Researcher: The target is a DUF5655 domain-containing protein from Oscillospiraceae.

Target sequence: MTAQVLEFLGGNPGRTALFEAMERVISELGDCELSVAKTQISWGNPFKFAFLSNPPRSLVRQGRAEDCLLLSFGLDHREEHPRIAAAANPYPDRWTHHVVLAEPGDIDETVKNWLECGYIFAKLKKRRR

Starting nanobody, numbered sequentially along the chain: QVQLVESGGALVQPGGSLRLSCAASGFSISTGALRWYRQAPGKEREWVAGMDAIISLASYEDSVKGRFTISRDDARNTVYLQMNSLKPEDTAVYYCNVYDIGDYWGQGTQVTVSS

In silico complex, binder last:
Amino acid sequence: MTAQVLEFLGGNPGRTALFEAMERVISELGDCELSVAKTQISWGNPFKFAFLSNPPRSLVRQGRAEDCLLLSFGLDHREEHPRIAAAANPYPDRWTHHVVLAEPGDIDETVKNWLECGYIFAKLKKRRR
Amino acid sequence: QVQLVESGGALVQPGGSLRLSCAASGFSISTGALRWYRQAPGKEREWVAGMDAIISLASYEDSVKGRFTISRDDARNTVYLQMNSLKPEDTAVYYCNVYDIGDYWGQGTQVTVSS
């Protein structure tokens, strides 16, 4: 875990546990690289398919926002599911979905399936750019 | 009522710059995505740029990469398109669009690049 990732997590045990659970799931998808920016962590190969950021307080329904992470991922369609806190369509044929992660158990089979679909979708994105 | 209002379109010489604005009301740009489209005479409307506000992720159509920059001002609920190194091919009516929960369009602003 890099110094930049540790700084983003801010020494928060809950956020650290979420990140570690995400790393385990991401490692099972295939080759990808972690990137750290000021307000987010992302994974790509080379197109980014998953992001961790700070959730807006308006999206956090239970617990404290500062103990949560926001998972964002892109699909070629709009997914309808109670776990999706927000979805947006910044360009044709891509829907970005946002899921609040409050505890490691939130990274369940549903989330794992979305990440797998997003990983595959990002690998095919080359043909659309 | 959701409204999108574009402004800033003008006549400019090749190589010039313009900044377009899209002021939104009736929804918040800070949690959604806003897109820029353009339509040249006799052509179909085409996507130019878009931004997912939550993760501040911008994307661009290939012909404008490096020349156009999308940005936002959350306090004014406004999205901008900075257009540099303008070419005659950039001549079009520029529209902003939101597609998150509904399909909302502005009325457009005319950009003309000509000597």

Modeller: All structures and outcomes here come from a model's predictions, not from measurements.

Researcher: What happens with the binder mutations Gly32 to Leu in CDR1 and Tyr99 to Asp in CDR3?

Modeller: The design comes out behind the starting sequence, which remains our template. Leu32, like the glycine, only grazes the target's Ala88. Tyr99 rests against the target's Trp95, whereas Asp99 merely brushes it and Ala87 to Asn89. Losing that aromatic contact may matter here, but the two mutations can't be separated.

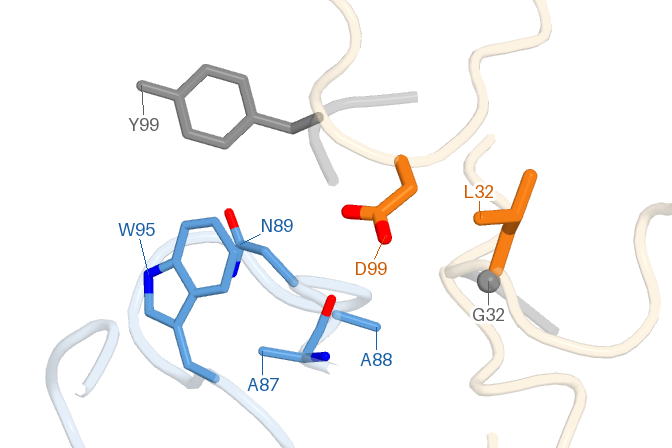
Tyr99 to Asp and Gly32 to Leu near the target's Ala88 and Trp95, with old side chains gray, new ones orange and target residues blue. Each close-up shows one of several predicted models, with close polar atoms joined by dashes; a bond that most other predictions lack is treated as absent in the text.

Researcher: What about Met51 to Leu in CDR2 and Asp100 to Glu in CDR3?

Modeller: The prediction is essentially unchanged, so the template stays. Either residue at 51 hardly reaches the target's Pro90. Glu100 leans on the target's Trp95 instead of Ala88 and keeps the hydrogen bond to Arg78. That bond uses the binder's backbone, so it need not depend on side-chain length.

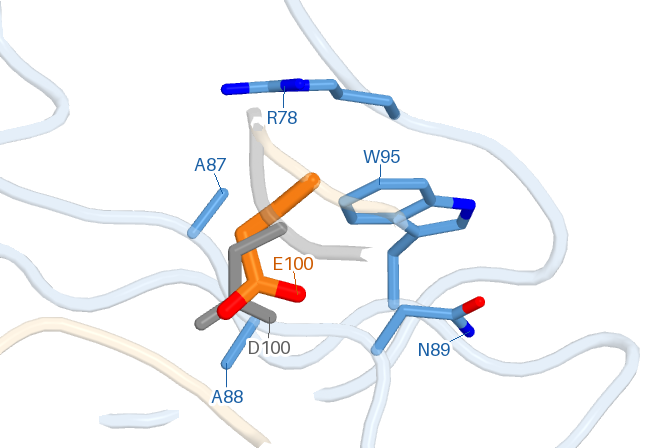
Asp100 to Glu with the target's Arg78, Ala88 and Trp95.

Researcher: And Gly50 to Leu with Asp52 to Asn, both in CDR2?

Modeller: The calculation strongly disfavors them and gives no reliable binding arrangement. In the template, Gly50 skims the target's Pro90, while Asp52 lies against Pro90 and Thr96 and hydrogen-bonds to His98. Leucine may crowd the proline, or the neutral amide may be a poorer partner for histidine.

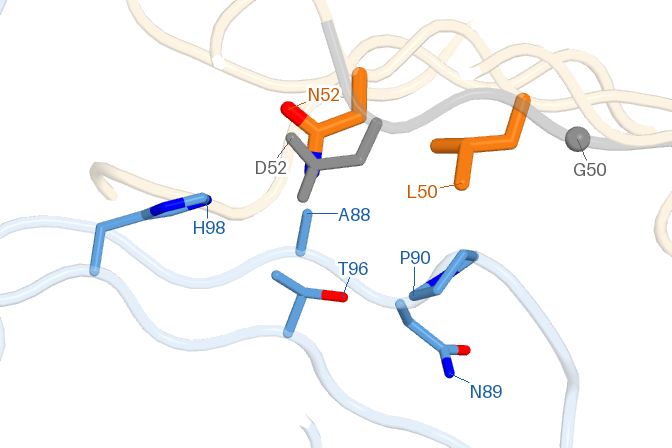
Asp52 to Asn and Gly50 to Leu with the target's Pro90, Thr96 and His98.

Researcher: Suppose Asp52 goes to Glu, and Asp103 in CDR3 to Asn?

Modeller: The modelled interface improves greatly, and this design becomes the template. Glu52 keeps the contacts with the target's Pro90 and Thr96 and the hydrogen bond to His98, and now also lies against that histidine. Its extra methylene plausibly fits the acid more snugly to these strand residues. Position 103 makes no lasting contact before or after, although removing its charge could contribute.

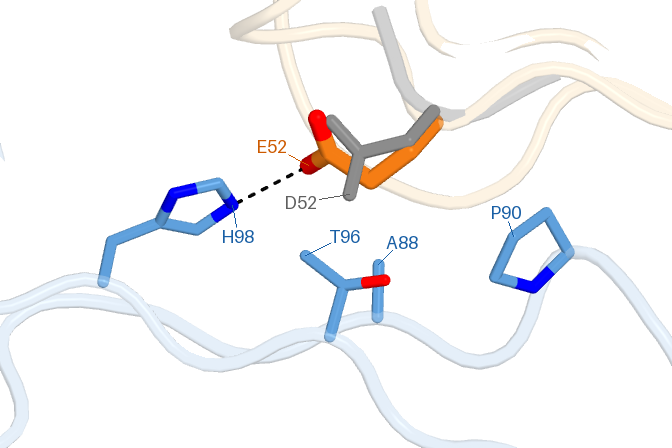
Asp52 to Glu with the target's Pro90, Thr96 and His98.

Researcher: From there, Ser59 to Arg in CDR2 and Tyr99 to Ser?

Modeller: This design comes out ahead, and both mutations join the template. Ser59 only brushes the target's Tyr91, but Arg59 settles against it, perhaps offsetting the like charge of the target's nearby Arg94. Tyr99 has little contact with the target's Trp95 by now, and Ser99 has no steady partner. Elsewhere, the binder's Leu57 gains a backbone hydrogen bond to Tyr91, while its Ile55 loses contact with the target's His98.

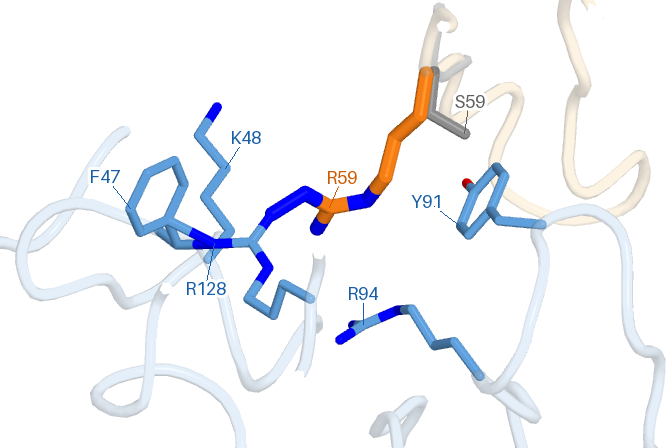
Ser59 to Arg beside the target's Tyr91 and Arg94.

Researcher: How does Ile54 to Val in CDR2 fare with Arg59 to Trp?

Modeller: It falls far behind the template. Val54 keeps isoleucine's contacts with the target's Pro56 and His98, and Trp59 spreads across Pro90, Tyr91 and Arg94. The binder's Ala33 and Arg35 gain contacts too. However, the backbone hydrogen bonds from its Ile55 to the target's Gln40 and from its Leu57 to Tyr91 disappear, so the bulky ring may unseat CDR2.

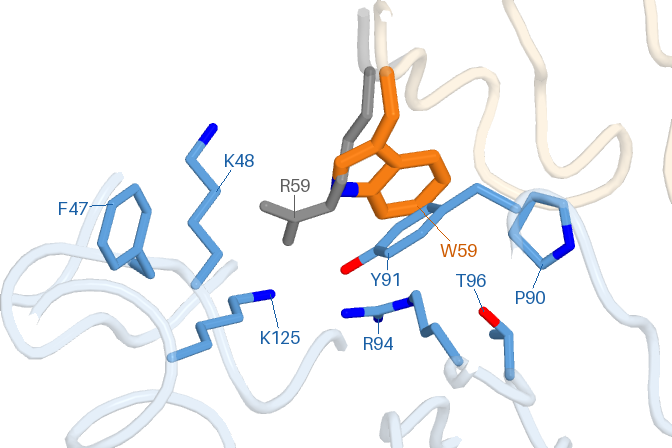
Arg59 to Trp with the target's Pro90, Tyr91 and Arg94.

Researcher: What of Arg35 to Met in CDR1, with Arg59 to Ile?

Modeller: These are expected to reduce affinity. Met35 still meets the target's Pro90, but cannot donate arginine's hydrogen bond to the backbone of Asn89. Ile59 lies against the target's Arg94 instead of Tyr91. The binder's Ile55 regains contact with the target's His98, but its Leu57 loses the bond to Tyr91. Relieving the like-charge pairing apparently doesn't make up for these losses.

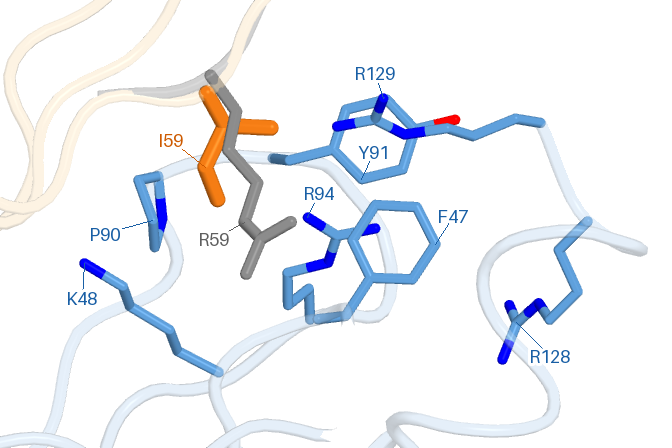
Arg59 to Ile with the target's Tyr91 and Arg94.

Researcher: Then Ala33 to Ile in CDR1, and Glu52 to Leu?

Modeller: The modelled interface deteriorates sharply, and the binder's placement becomes uncertain. The template's Ala33 sits against the target's Asn89 and Pro90, where isoleucine may not fit. Leu52 also has no side-chain group able to replace glutamate's hydrogen bond to the target's His98.

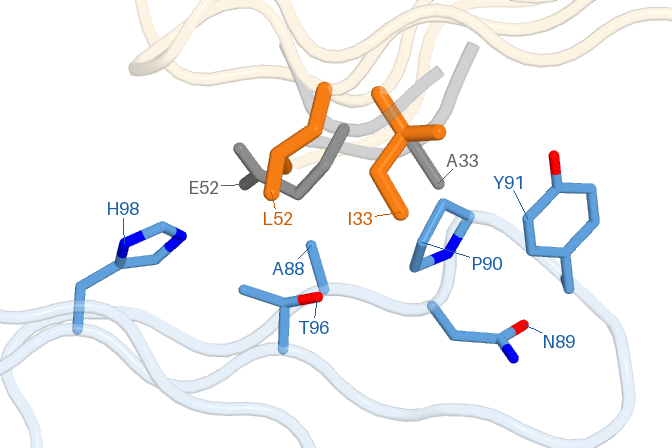
Glu52 to Leu and Ala33 to Ile with the target's Asn89, Pro90 and His98.

Researcher: How about Ala33 to Ser with Arg59 to Gly?

Modeller: The calculation disfavors the pair. Ser33 stays against the target's Pro90 and adds a hydrogen bond to the Asn89 backbone, and the binder's Arg35 gains a bond to Asn89. But Gly59 scarcely reaches the target's Tyr91. The binder's Leu57 trades its contacts with the target's Phe51 and Tyr91 for Arg94, and its Ile55 loses the bond to Gln40. Weaker CDR2 anchoring may outweigh the CDR1 gains.

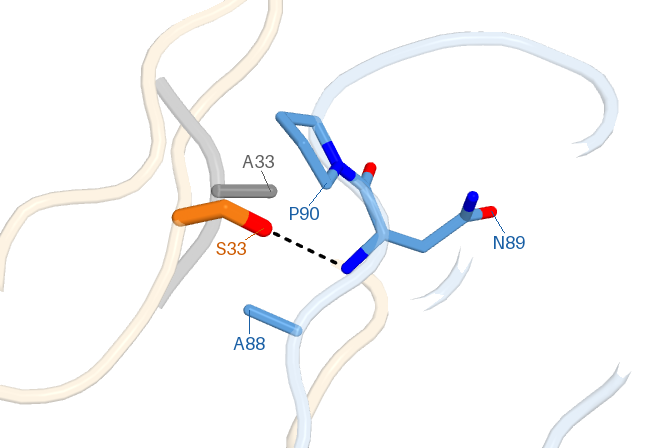
Ala33 to Ser beside the target's Asn89 and Pro90.

Researcher: And Arg35 to Phe with Met51 to Leu?

Modeller: That design lands well behind in the prediction. Phe35 presses against the target's Asn89 and Pro90 but gives up the hydrogen bond to the Asn89 backbone. Position 51 remains marginal, with leucine just skimming Pro90. Since Leu51 appeared earlier in a neutral design, I suspect the change at 35.

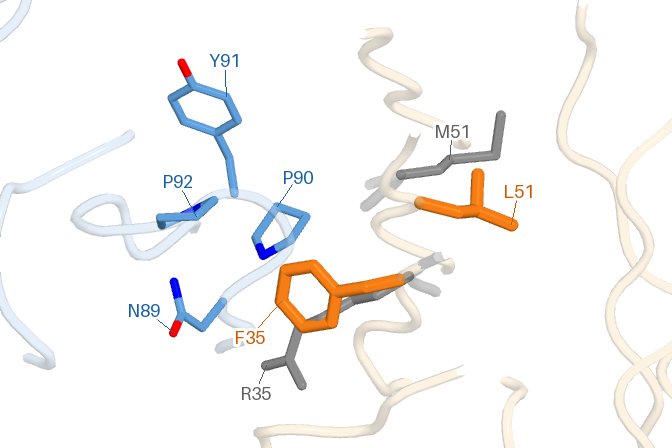
Arg35 to Phe and Met51 to Leu with the target's Asn89, Pro90 and Tyr91.

Researcher: What does Ala33 to Leu do alongside Glu52 to Leu?

Modeller: Predicted affinity drops steeply, with no dependable arrangement of the complex. As with Ile33, a larger side chain replaces the methyl beside the target's Asn89 and Pro90, and position 52 cannot bond to His98. Both designs carry Leu52, so neither shows whether bulk at 33 is harmful by itself.

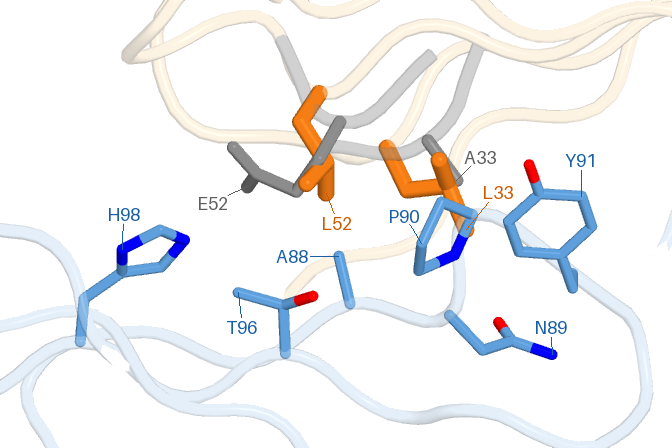
Glu52 to Leu and Ala33 to Leu with the target's Asn89, Pro90 and His98.

Researcher: What if Arg35 goes to Ala and Glu52 returns to Asp?

Modeller: The design is heavily disfavored, and the model can't place the binder with confidence. Alanine lacks the reach and hydrogen-bond donors that arginine offers the target's Asn89 backbone. Asp52 supported a defined interface at the start, so shortening the acid that faces the target's His98 is unlikely to be the whole explanation.

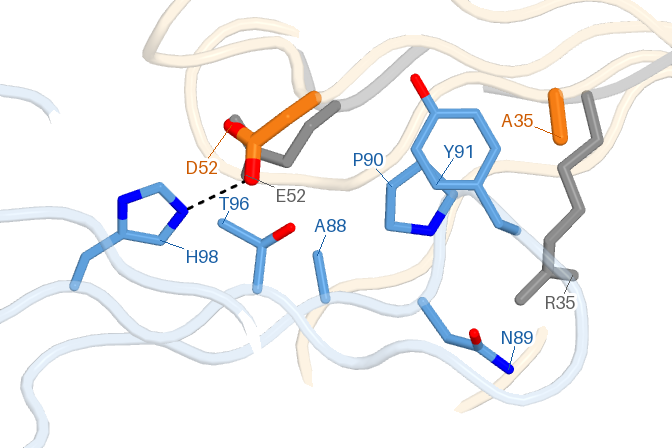
Glu52 to Asp and Arg35 to Ala with the target's Asn89, Pro90 and His98.

Researcher: How do Ala33 to Thr and Arg59 to Gln compare with the template?

Modeller: They come out far behind. Thr33 keeps contact with the target's Pro90 but not Asn89, while Gln59 still lies against Tyr91 and carries no charge. The binder's Arg35 slips off Pro90, and its Ile55 loses the bond to the target's Gln40. Threonine's branch might disturb the fit, though these modest changes don't fully explain the drop.

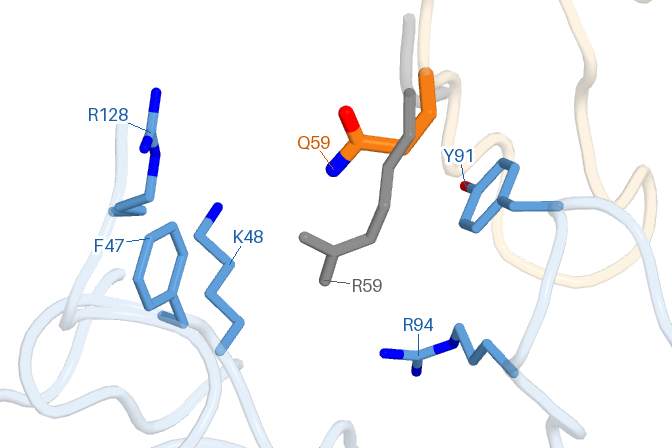
Arg59 to Gln with the target's Tyr91 and Arg94.

Researcher: Next, Gly32 to Arg and Gly50 to Tyr?

Modeller: The modelled interface gets much worse. Arg32 loses glycine's faint contact with the target's Ala88, while Tyr50 presses on Pro90 and Tyr91, which glycine only skims. The binder's framework Trp47 loses its hydrogen bond to the Pro90 backbone and its contact with Pro92, and Glu52 bonds to the target's Thr96 instead of His98. New bonds from the binder's Arg35 and Ser56 don't compensate. The ring probably takes space that the target's loop needs.

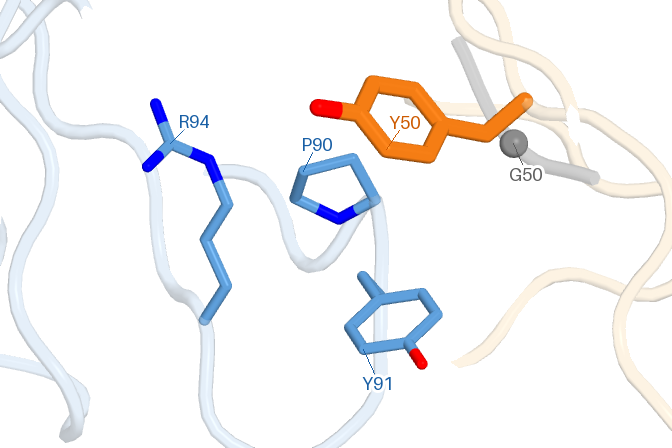
Gly50 to Tyr with the target's Pro90 and Tyr91.

Researcher: And Ile55 to Thr in CDR2, with Arg59 to Gln?

Modeller: A large loss of affinity is expected. Ile55 rests on the target's Phe51 and Ser72 and bonds through its backbone to Gln40, whereas the smaller, polar Thr55 makes only glancing contacts. Gln59 hardly meets the target's Tyr91 here, and the binder's Leu57 loses its bond to that tyrosine. The Phe51 patch seems to suit a hydrophobic partner, but Gln59 could share the blame.

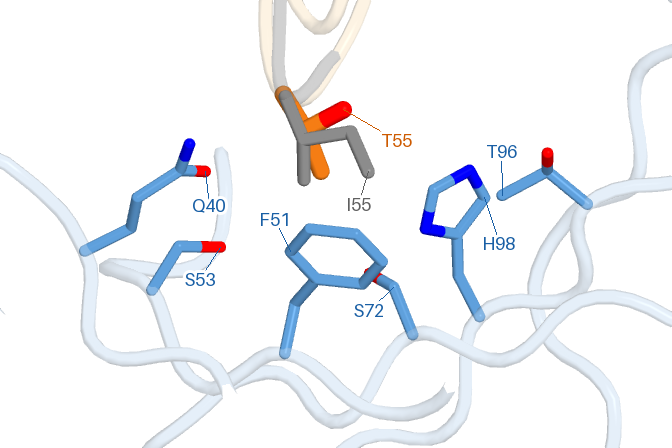
Ile55 to Thr with the target's Gln40, Phe51 and Ser72.

Researcher: What about Gly32 to Asn with Gly50 to Pro?

Modeller: The calculation puts this far behind and yields no trustworthy placement. In the template, Gly32 grazes the target's Ala88, and Gly50 grazes Pro90 and Tyr91. Proline adds bulk and removes a backbone hydrogen-bond donor, which could distort the binder's strand, though asparagine may also contribute.

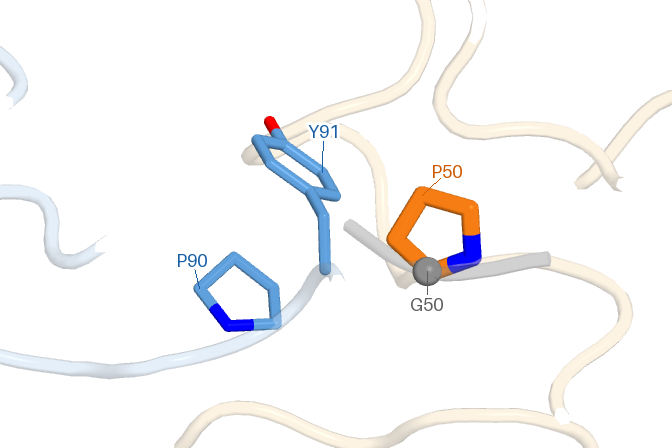
Gly50 to Pro, laid onto the template's pose, beside the target's Pro90 and Tyr91.

Researcher: Which design is best overall?

Modeller: The one carrying Asp52 to Glu, Ser59 to Arg, Tyr99 to Ser and Asp103 to Asn. It comes out far ahead of the start, with a confidently predicted interface.

Final sequence: QVQLVESGGALVQPGGSLRLSCAASGFSISTGALRWYRQAPGKEREWVAGMEAIISLARYEDSVKGRFTISRDDARNTVYLQMNSLKPEDTAVYYCNVSDIGNYWGQGTQVTVSS

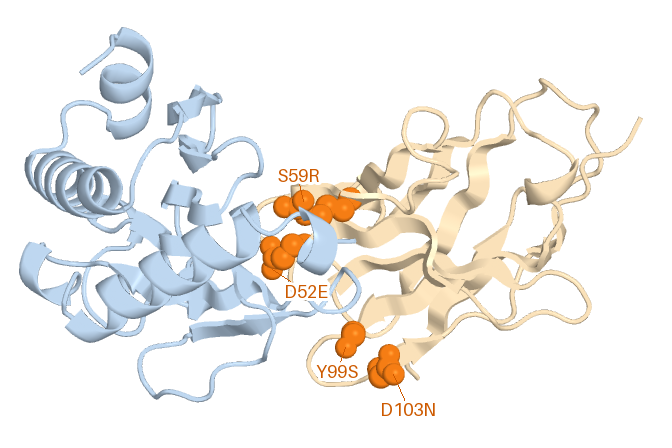
The final complex, with the target pale blue, the binder pale orange and side chains that differ from the start as orange spheres.

Researcher: So what does this target want from a binder?

Modeller: The predictions favor a close fit around the target's loop from Asn89 to Pro92. On the binder, that means a small Ala33, Arg35 donating a hydrogen bond to the Asn89 backbone, Trp47 bonding to the Pro90 backbone, and Gly50 leaving room.

In CDR2, they favor glutamate at 52 to reach the target's His98, and hydrophobic residues at 54, 55 and 57 to cover its Pro56, His98 and Phe51. Arg59 suits the target's Tyr91 despite the neighboring Arg94. The binder's framework Asp62 adds a salt bridge to the target's Arg129, while CDR3 contributes little direct contact.

The calculations argue against bulk at 50, replacing Arg35 with a nonpolar residue, removing the acid at 52, and disturbing the backbone bonds from the binder's Ile55 and Leu57 to the target's Gln40 and Tyr91. Because every design pairs its mutations, these preferences for individual positions remain inferences.